# Fitting a nanobody to the strands and loops of GMP synthase

A protein surface made of exposed strands and charged loops is an awkward thing to grip. Its polar groups are already well served by water, so a binder has to replace the hydrogen bonds it displaces while fitting closely around whatever nonpolar surface is available. That was the problem posed by this site on the type-1 glutamine amidotransferase domain of glutamine-hydrolyzing GMP synthase from Clostridium botulinum.

All structures and binding outcomes here were computed, not measured.

The target sequence: LVLVVDFGGQYNQLIARRVRENRVYCEIVPYTTSIEDIKEKAPKGIIFTGGPNSVYGENAPRVQKELFDLGIPVLGICYGDQLMAHSLEGEVTSPEKREYGKTDVNLDNSSLLFKDMKEKDQCWMSHTDYISKVPKGFKIIATTDECPCAAMENAEKKLYGVQFHPEVEHTLFGKKMLKNFLFNVCNLKGD

The starting nanobody, 122 residues long: QVQLVETGGGLVQPGGSLRLSCTASGRRVVWPRMNWVRQAPGKGLEWLSGISYFGKKIYYVDSVKGRFTISRDNAKNTLYLQMNSLQPDDTAVYFCARQFIPTRDPSKFTYWGQGTQVTVSS

A model of the two together, with the target as the first chain:
Amino acid sequence: LVLVVDFGGQYNQLIARRVRENRVYCEIVPYTTSIEDIKEKAPKGIIFTGGPNSVYGENAPRVQKELFDLGIPVLGICYGDQLMAHSLEGEVTSPEKREYGKTDVNLDNSSLLFKDMKEKDQCWMSHTDYISKVPKGFKIIATTDECPCAAMENAEKKLYGVQFHPEVEHTLFGKKMLKNFLFNVCNLKGD
Amino acid sequence: QVQLVETGGGLVQPGGSLRLSCTASGRRVVWPRMNWVRQAPGKGLEWLSGISYFGKKIYYVDSVKGRFTISRDNAKNTLYLQMNSLQPDDTAVYFCARQFIPTRDPSKFTYWGQGTQVTVSS
Repeated sequence: LVLVVDFGGQYNQLIARRVRENRVYCEIVPYTTSIEDIKEKAPKGIIFTGGPNSVYGENAPRVQKELFDLGIPVLGICYGDQLMAHSLEGEVTSPEKREYGKTDVNLDNSSLLFKDMKEKDQCWMSHTDYISKVPKGFKIIATTDECPCAAMENAEKKLYGVQFHPEVEHTLFGKKMLKNFLFNVCNLKGD
Repeated sequence: QVQLVETGGGLVQPGGSLRLSCTASGRRVVWPRMNWVRQAPGKGLEWLSGISYFGKKIYYVDSVKGRFTISRDNAKNTLYLQMNSLQPDDTAVYFCARQFIPTRDPSKFTYWGQGTQVTVSS
């Protein structure tokens, strides 16, 4: 079981489809789902989706910080990446100009998330906010010319974040990266 | 715990050259665009040059274009400004600064160094 957490974005169903294409059972749950309910479901992995909010908004979707200490692998995508950084005492900066479109990215393929991938590839960026300080225990594993923290990891806690959208076709390596998260980080098998 | 430290300033004759360095510290802090800004005696801040993380975008104010060259070494967290054909009106305190938004307005920069003095005089 993988939980896909909905933060109000457009792509929750596409992310769930990408997970199911790997023969992995998943459920979409609202971000208001309690940590107790998450524990009861006993997921092997959690995916935080994108959303339209800034993490600094008064009513921005949030999760309990303790979720990140349960030993359950988490992949944060776009808003979910930024929420993870914000929740774990990193910093997010909200510039006035959007990064949008196809972008060259450098990948650290020593990470399990990018295992067996090229070091240089292309991704799809659609964001206004940037991680400006990486949370303690994390390192940068992907970089673009305008976004040095395009991805980050805490391998010990099995926490991963990506600023780009792996679920769309313009992120050419997106299917492989998702497979690496499901099979290498979550230790799932396609049943 | 974030620091930017400029070095390489000094006294130079007109027509001379200097190379400024700016070393950034802050292990978990990201350094996307970096800038050089100067302040001449009795004047406000003047943005000079900016460079993106991989150097794919480089910008100069017209008054230094062709004479100054910005570069960076990300492995050393160091920003450089090579200054050639220096003239007396280049005399100023030179600062490096971090930028997240594409702007020439120094009030939008988030971290600043303490500056290094450059004096161009006979």

Residues are numbered sequentially along each chain, not by an antibody scheme. Each mutant altered one or more of the binding loops (CDR1 to CDR3) and was compared with the reference, the best design so far. Substitutions were carried forward only when a mutant became the new reference.

## 1. Position 110 in CDR3

With T to D at position 110, the complex was predicted to be looser than with the starting design. The threonine had no lasting contact with the target, and the aspartate could not be placed reliably, so the contacts did not explain the decline.

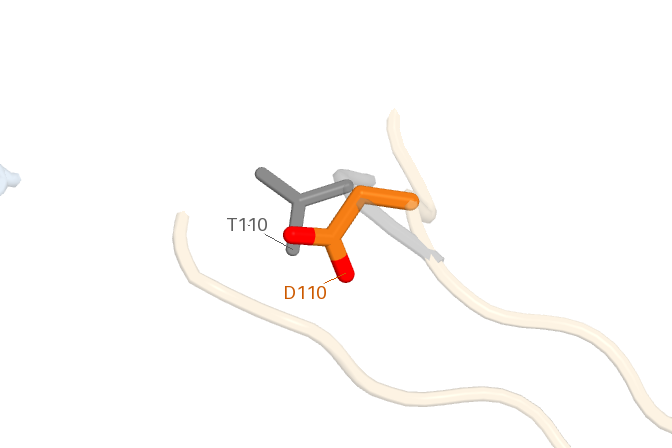
T to D at position 110, with the old side chain gray and the new one orange; target residues, blue in these close-ups, are too distant to appear here. Dashes in these pictures mark polar contacts in a single prediction; some don't hold up in repeat predictions, and the text doesn't count them.

## 2. Position 100 in CDR3

When F to T at position 100 was tried, modelled binding dropped sharply. The phenylalanine had rested against target residues T93, Y130 and S132, whereas the threonine's placement was uncertain. A short, polar side chain probably could not cover the same surface.

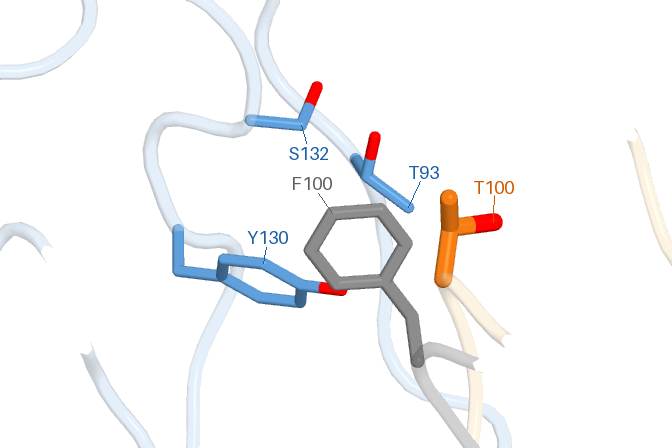
F to T at position 100, with target residues T93, Y130 and S132.

## 3. Position 54 in CDR2

The mutant with F to L at position 54 was predicted to be affinity-enhancing and became the reference. Leucine gave up the ring's contacts with target N106 and T143, but kept the packing against T144 and D145 and the backbone hydrogen bond to D145.

Nearby, binder G55 gained a backbone hydrogen bond to target D145, while binder Y53 lost one, along with its packing there. Binder R28 also gained a bond to the backbone of target E89. The smaller side chain may have let CDR2 settle more comfortably.

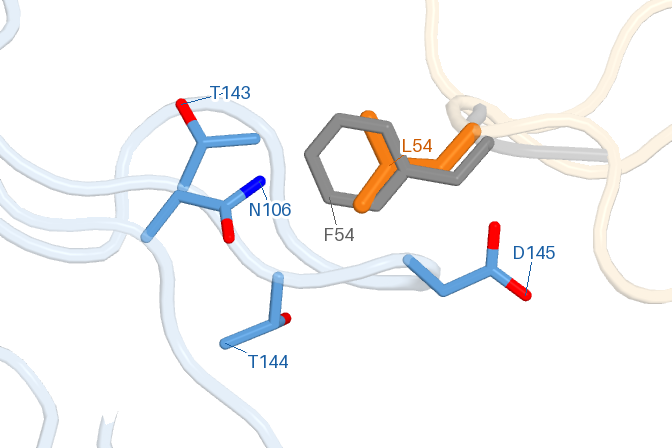
F to L at position 54, with target residues N106, T143, T144 and D145.

## 4. Positions 28 in CDR1 and 99 in CDR3

Two substitutions came together: R to G at position 28 and Q to S at position 99. Predicted binding improved, and both entered the reference.

The arginine had lain along target residues K133, V134, P135 and K136, with its positive charge close to that of K133. Glycine lost this packing and the bond to target E89, but kept the backbone pairing with V134. Relief of repulsion was a possible reason, although binder R27 now approached target K133 and leaned on K136. Neither residue at position 99 made steady contact, and neither substitution could be credited alone.

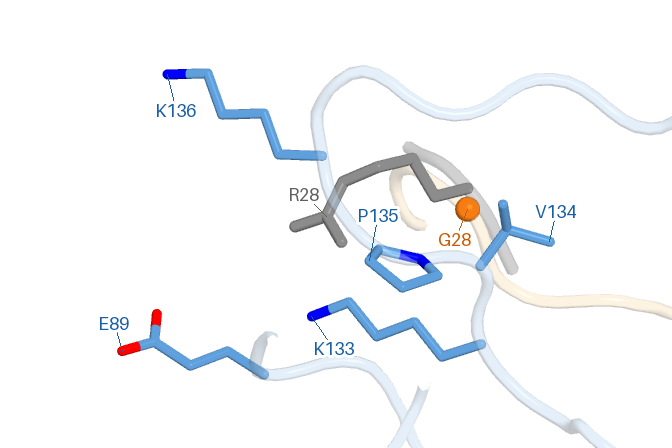
R to G at position 28, with target residues E89, K133, V134, P135 and K136.

## 5. Position 53 in CDR2

Given Y to T at position 53, the mutant was expected to fall far short of the reference. Threonine kept the backbone pairing with target D145, added a hydrogen bond there and still touched P148. It no longer reached target T143, which suggested that the ring's span mattered more than an extra polar bond.

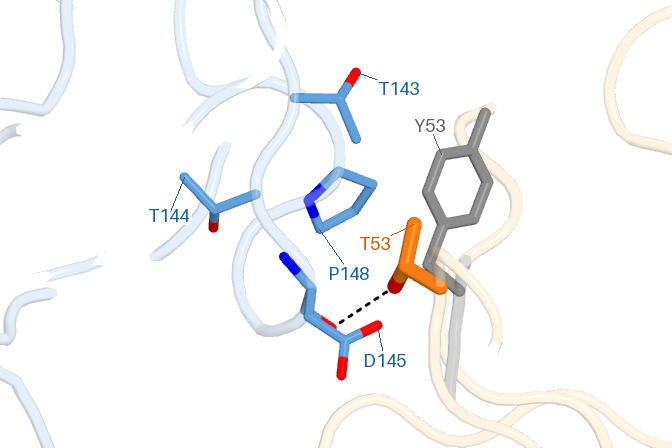
Y to T at position 53, with target residues T143, D145 and P148.

## 6. Position 52 in CDR2

The binder bearing S to Y at position 52 formed a much looser predicted complex. Serine's hydrogen bond to target D145 gave way to a ring lying against D145 and E146. Although binder Y53 gained a backbone bond to target D145, crowding two carboxylates with an aromatic group was probably a poor trade.

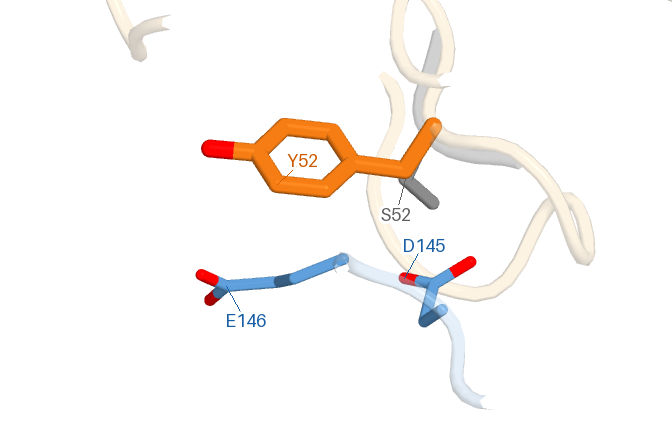
S to Y at position 52, with target residues D145 and E146.

## 7. Position 101 in CDR3

With I to G at position 101, modelled binding rose, and this mutant became the reference. Isoleucine had packed against target K97, while glycine only grazed target E146. The contacts did not explain the gain, though glycine's backbone freedom may have eased the loop.

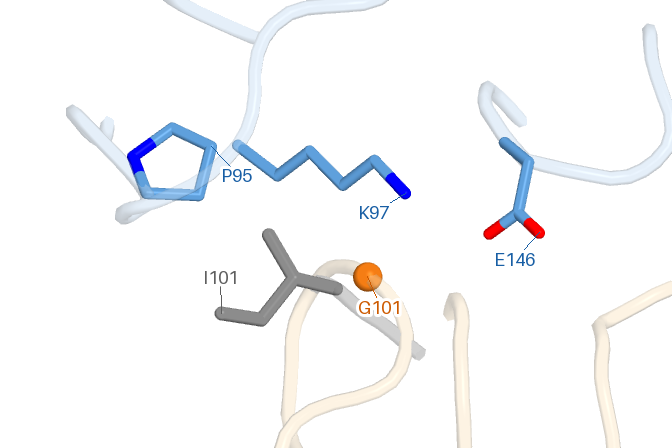
I to G at position 101, with target residues P95, K97 and E146.

## 8. Position 111 in CDR3

Y to L at position 111 was predicted to preserve affinity, leaving the reference unchanged. Tyrosine had only brushed target E91, and leucine made no steady contact, so there was apparently little to lose.

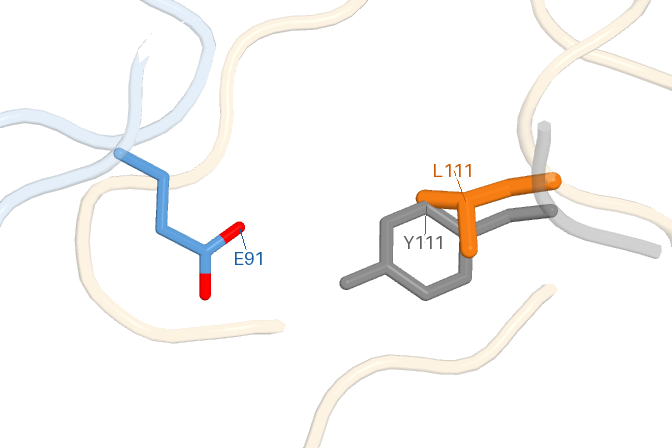
Y to L at position 111, with target residue E91.

## 9. Position 108 in CDR3

The next substitution was K to R at position 108, and computed binding was essentially unchanged. Both side chains formed a salt bridge with target E96, which seemed to accept either positive partner. The lysine stayed.

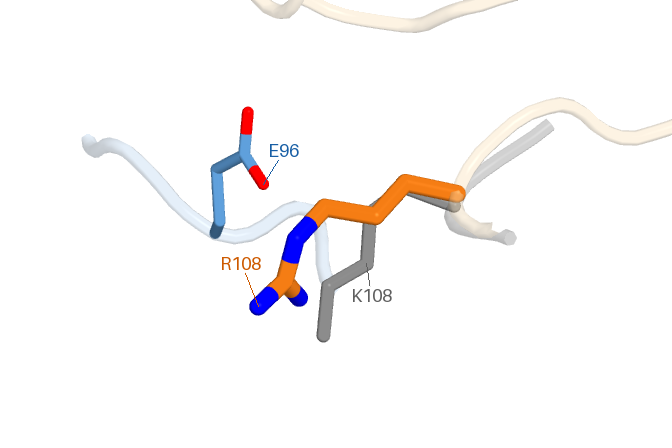
K to R at position 108, with target residue E96.

## 10. Position 100 in CDR3

Given F to A at position 100, the mutant was expected to bind less well than the reference. Alanine still touched target P95 and Y130 but lost T93 and S132. Binder P32 picked up contact with target Y130, while binder K108 lost its salt bridge. Reduced coverage again seemed the likely cost, though the contacts did not show why alanine was less damaging than threonine had been in the starting design.

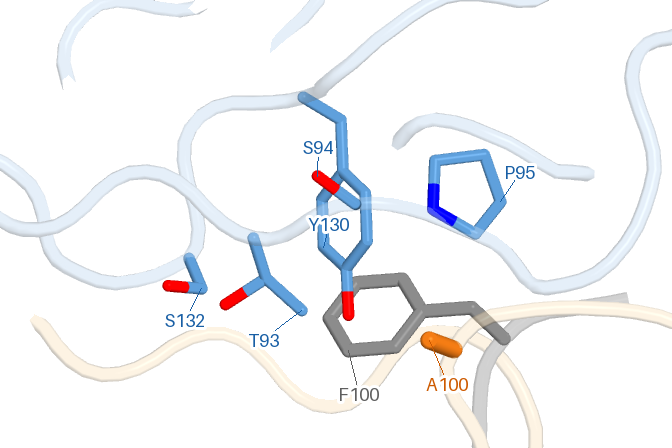
F to A at position 100, with target residues T93, P95, Y130 and S132.

## 11. Position 56 in CDR2

With K to S at position 56, the complex was predicted to loosen. Lysine had formed a salt bridge with target D104 and lain against D145. Serine replaced both with a hydrogen bond to D145, which apparently did not make up for the longer side chain.

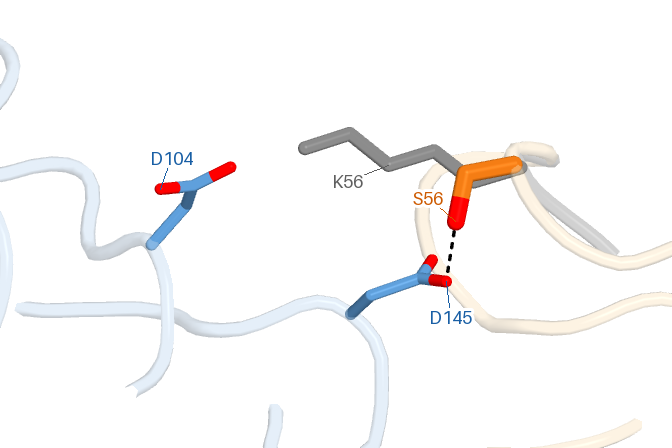
K to S at position 56, with target residues D104 and D145.

## 12. Position 53 in CDR2

When Y to S at position 53 was tried, modelled binding fell steeply. Serine kept the backbone pairing with target D145 and sat against that residue, but lost both T143 and P148. As with threonine, the missing ring was the probable cause.

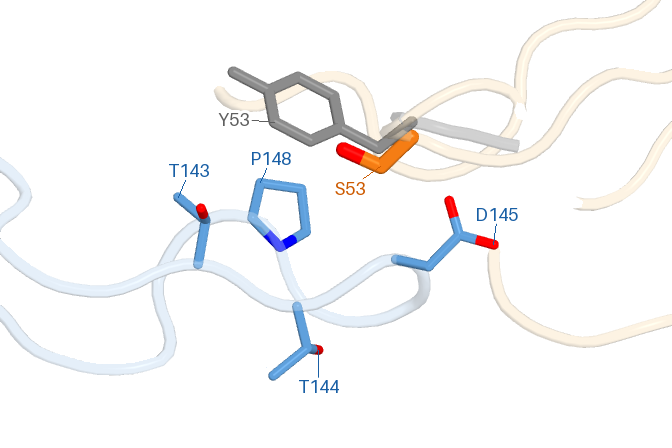
Y to S at position 53, with target residues T143, D145 and P148.

## 13. Positions 30 in CDR1 and 111 in CDR3

The mutant combining V to S at position 30 with Y to N at position 111 was predicted to lower affinity. Serine retained valine's backbone pairing with target S132 and its packing against S132 and P148, and added a hydrogen bond to the backbone of I131. Asparagine lost the faint contact with target E91. Since position 111 had tolerated leucine, suspicion fell on the loss of valine's nonpolar surface, but the two effects were not separated.

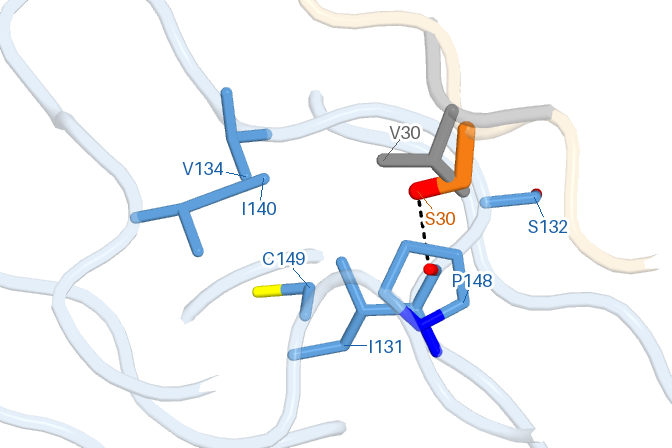
V to S at position 30, with target residues I131, S132 and P148.

## 14. Position 28 in CDR1

The binder next received G to N at position 28, with no appreciable change in predicted binding. Asparagine kept the backbone pairing with target V134 and added packing and another hydrogen bond there. These extras brought no evident benefit, and glycine remained.

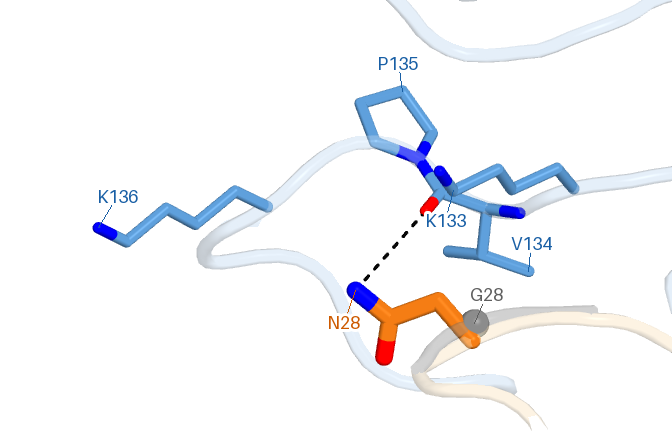
G to N at position 28, with target residues K133, V134, P135 and K136.

## 15. Position 30 in CDR1

Given V to F at position 30, the mutant was expected to bind far more weakly than the reference. Valine had fitted against target S132 and P148, whereas no dependable position emerged for phenylalanine. The ring may have been too large for the space.

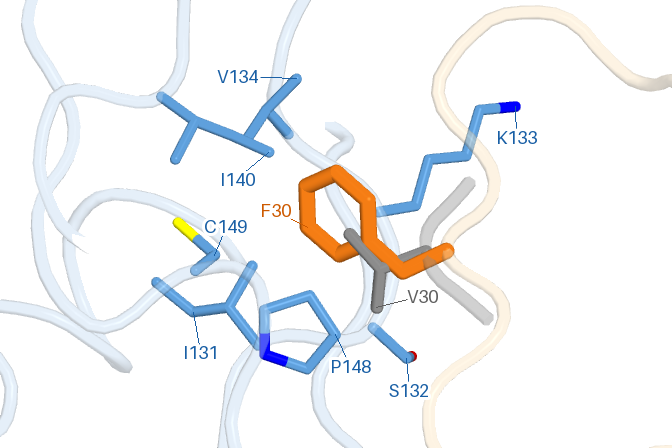
V to F at position 30, with target residues I131, S132, I140 and P148.

## 16. Position 56 in CDR2

With K to H at position 56, the predicted complex was about as tight as before, so lysine was kept. Histidine still packed against target D145, but the salt bridge to D104 disappeared, as did the one from binder K108 to target E96. Set beside the serine mutant, this suggested that packing mattered more than charge at position 56.

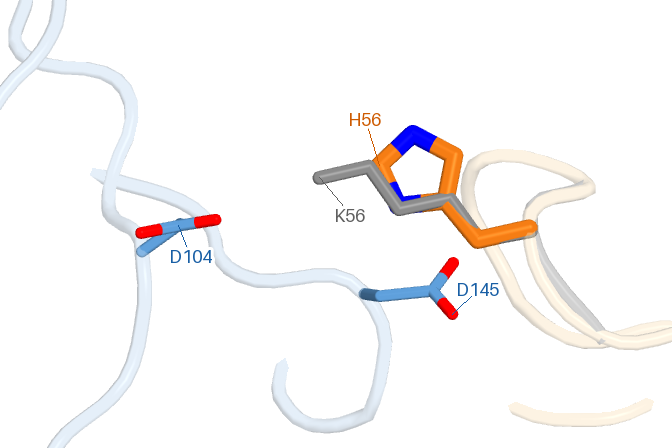
K to H at position 56, with target residues D104 and D145.

## 17. Position 32 in CDR1

When P to W at position 32 was tried, modelled binding dropped heavily. Tryptophan kept proline's contact with target P148 and also reached Y130. However, binder F100 lost its own contact with that tyrosine, and binder Y53 lost its backbone pairing with target D145. The bulky indole appeared to disturb both of the other loops.

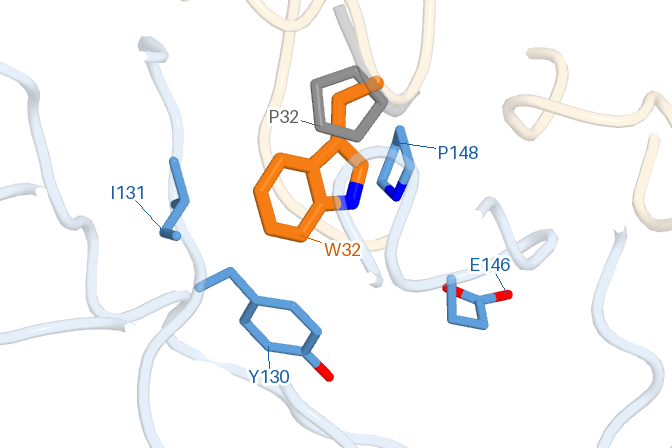
P to W at position 32, with target residues Y130, I131, E146 and P148.

## 18. Position 53 in CDR2

Y to F at position 53 was predicted to be affinity-preserving, and the reference kept its tyrosine. Phenylalanine reproduced the packing against target T143 and P148 and the backbone pairing with D145. The ring therefore seemed to be the useful part, and the hydroxyl dispensable.

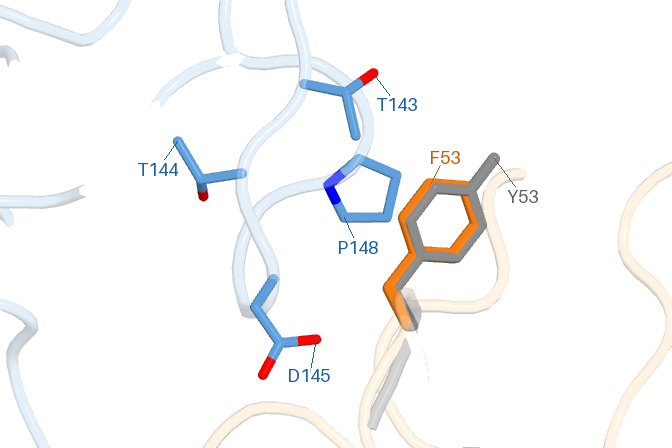
Y to F at position 53, with target residues T143, D145 and P148.

## The resulting design

Mutant 7 ranked highest, with predicted binding far better than the start. It carried R to G at position 28, F to L at position 54, Q to S at position 99 and I to G at position 101, and its interface was modelled with confidence.

Its sequence: QVQLVETGGGLVQPGGSLRLSCTASGRGVVWPRMNWVRQAPGKGLEWLSGISYLGKKIYYVDSVKGRFTISRDNAKNTLYLQMNSLQPDDTAVYFCARSFGPTRDPSKFTYWGQGTQVTVSS

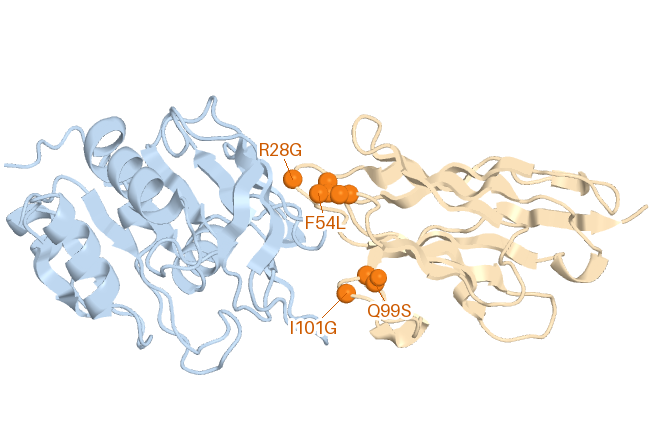
The whole final complex, with the target pale blue, the binder pale orange and the side chains that differ from the start as orange spheres.

## What this target wants from a binder

The predictions favored two aromatic anchors on the binder: phenylalanine at position 100, against target T93, P95, Y130 and S132, and tyrosine or phenylalanine at position 53, spanning target T143 and P148. In CDR1 they favored compact nonpolar residues, V30 and P32, against target P148, with the backbones of binder positions 28 and 30 paired to target V134 and S132.

Around target D145, the preferred binder residues were a small hydrogen-bonding serine at 52, leucine over phenylalanine at 54, and lysine or histidine, both long enough to pack, at 56. Glycine was preferred to isoleucine at 101. Binder R33 and K57 formed salt bridges with target E146 but were never varied, while either lysine or arginine at 108 suited target E96.

The predictions argued against shrinking either aromatic anchor, adding bulky rings at 30, 32 or 52, or placing serine at 56 or aspartate at 110. They generally favored a side chain of the right size over one that merely added a hydrogen bond.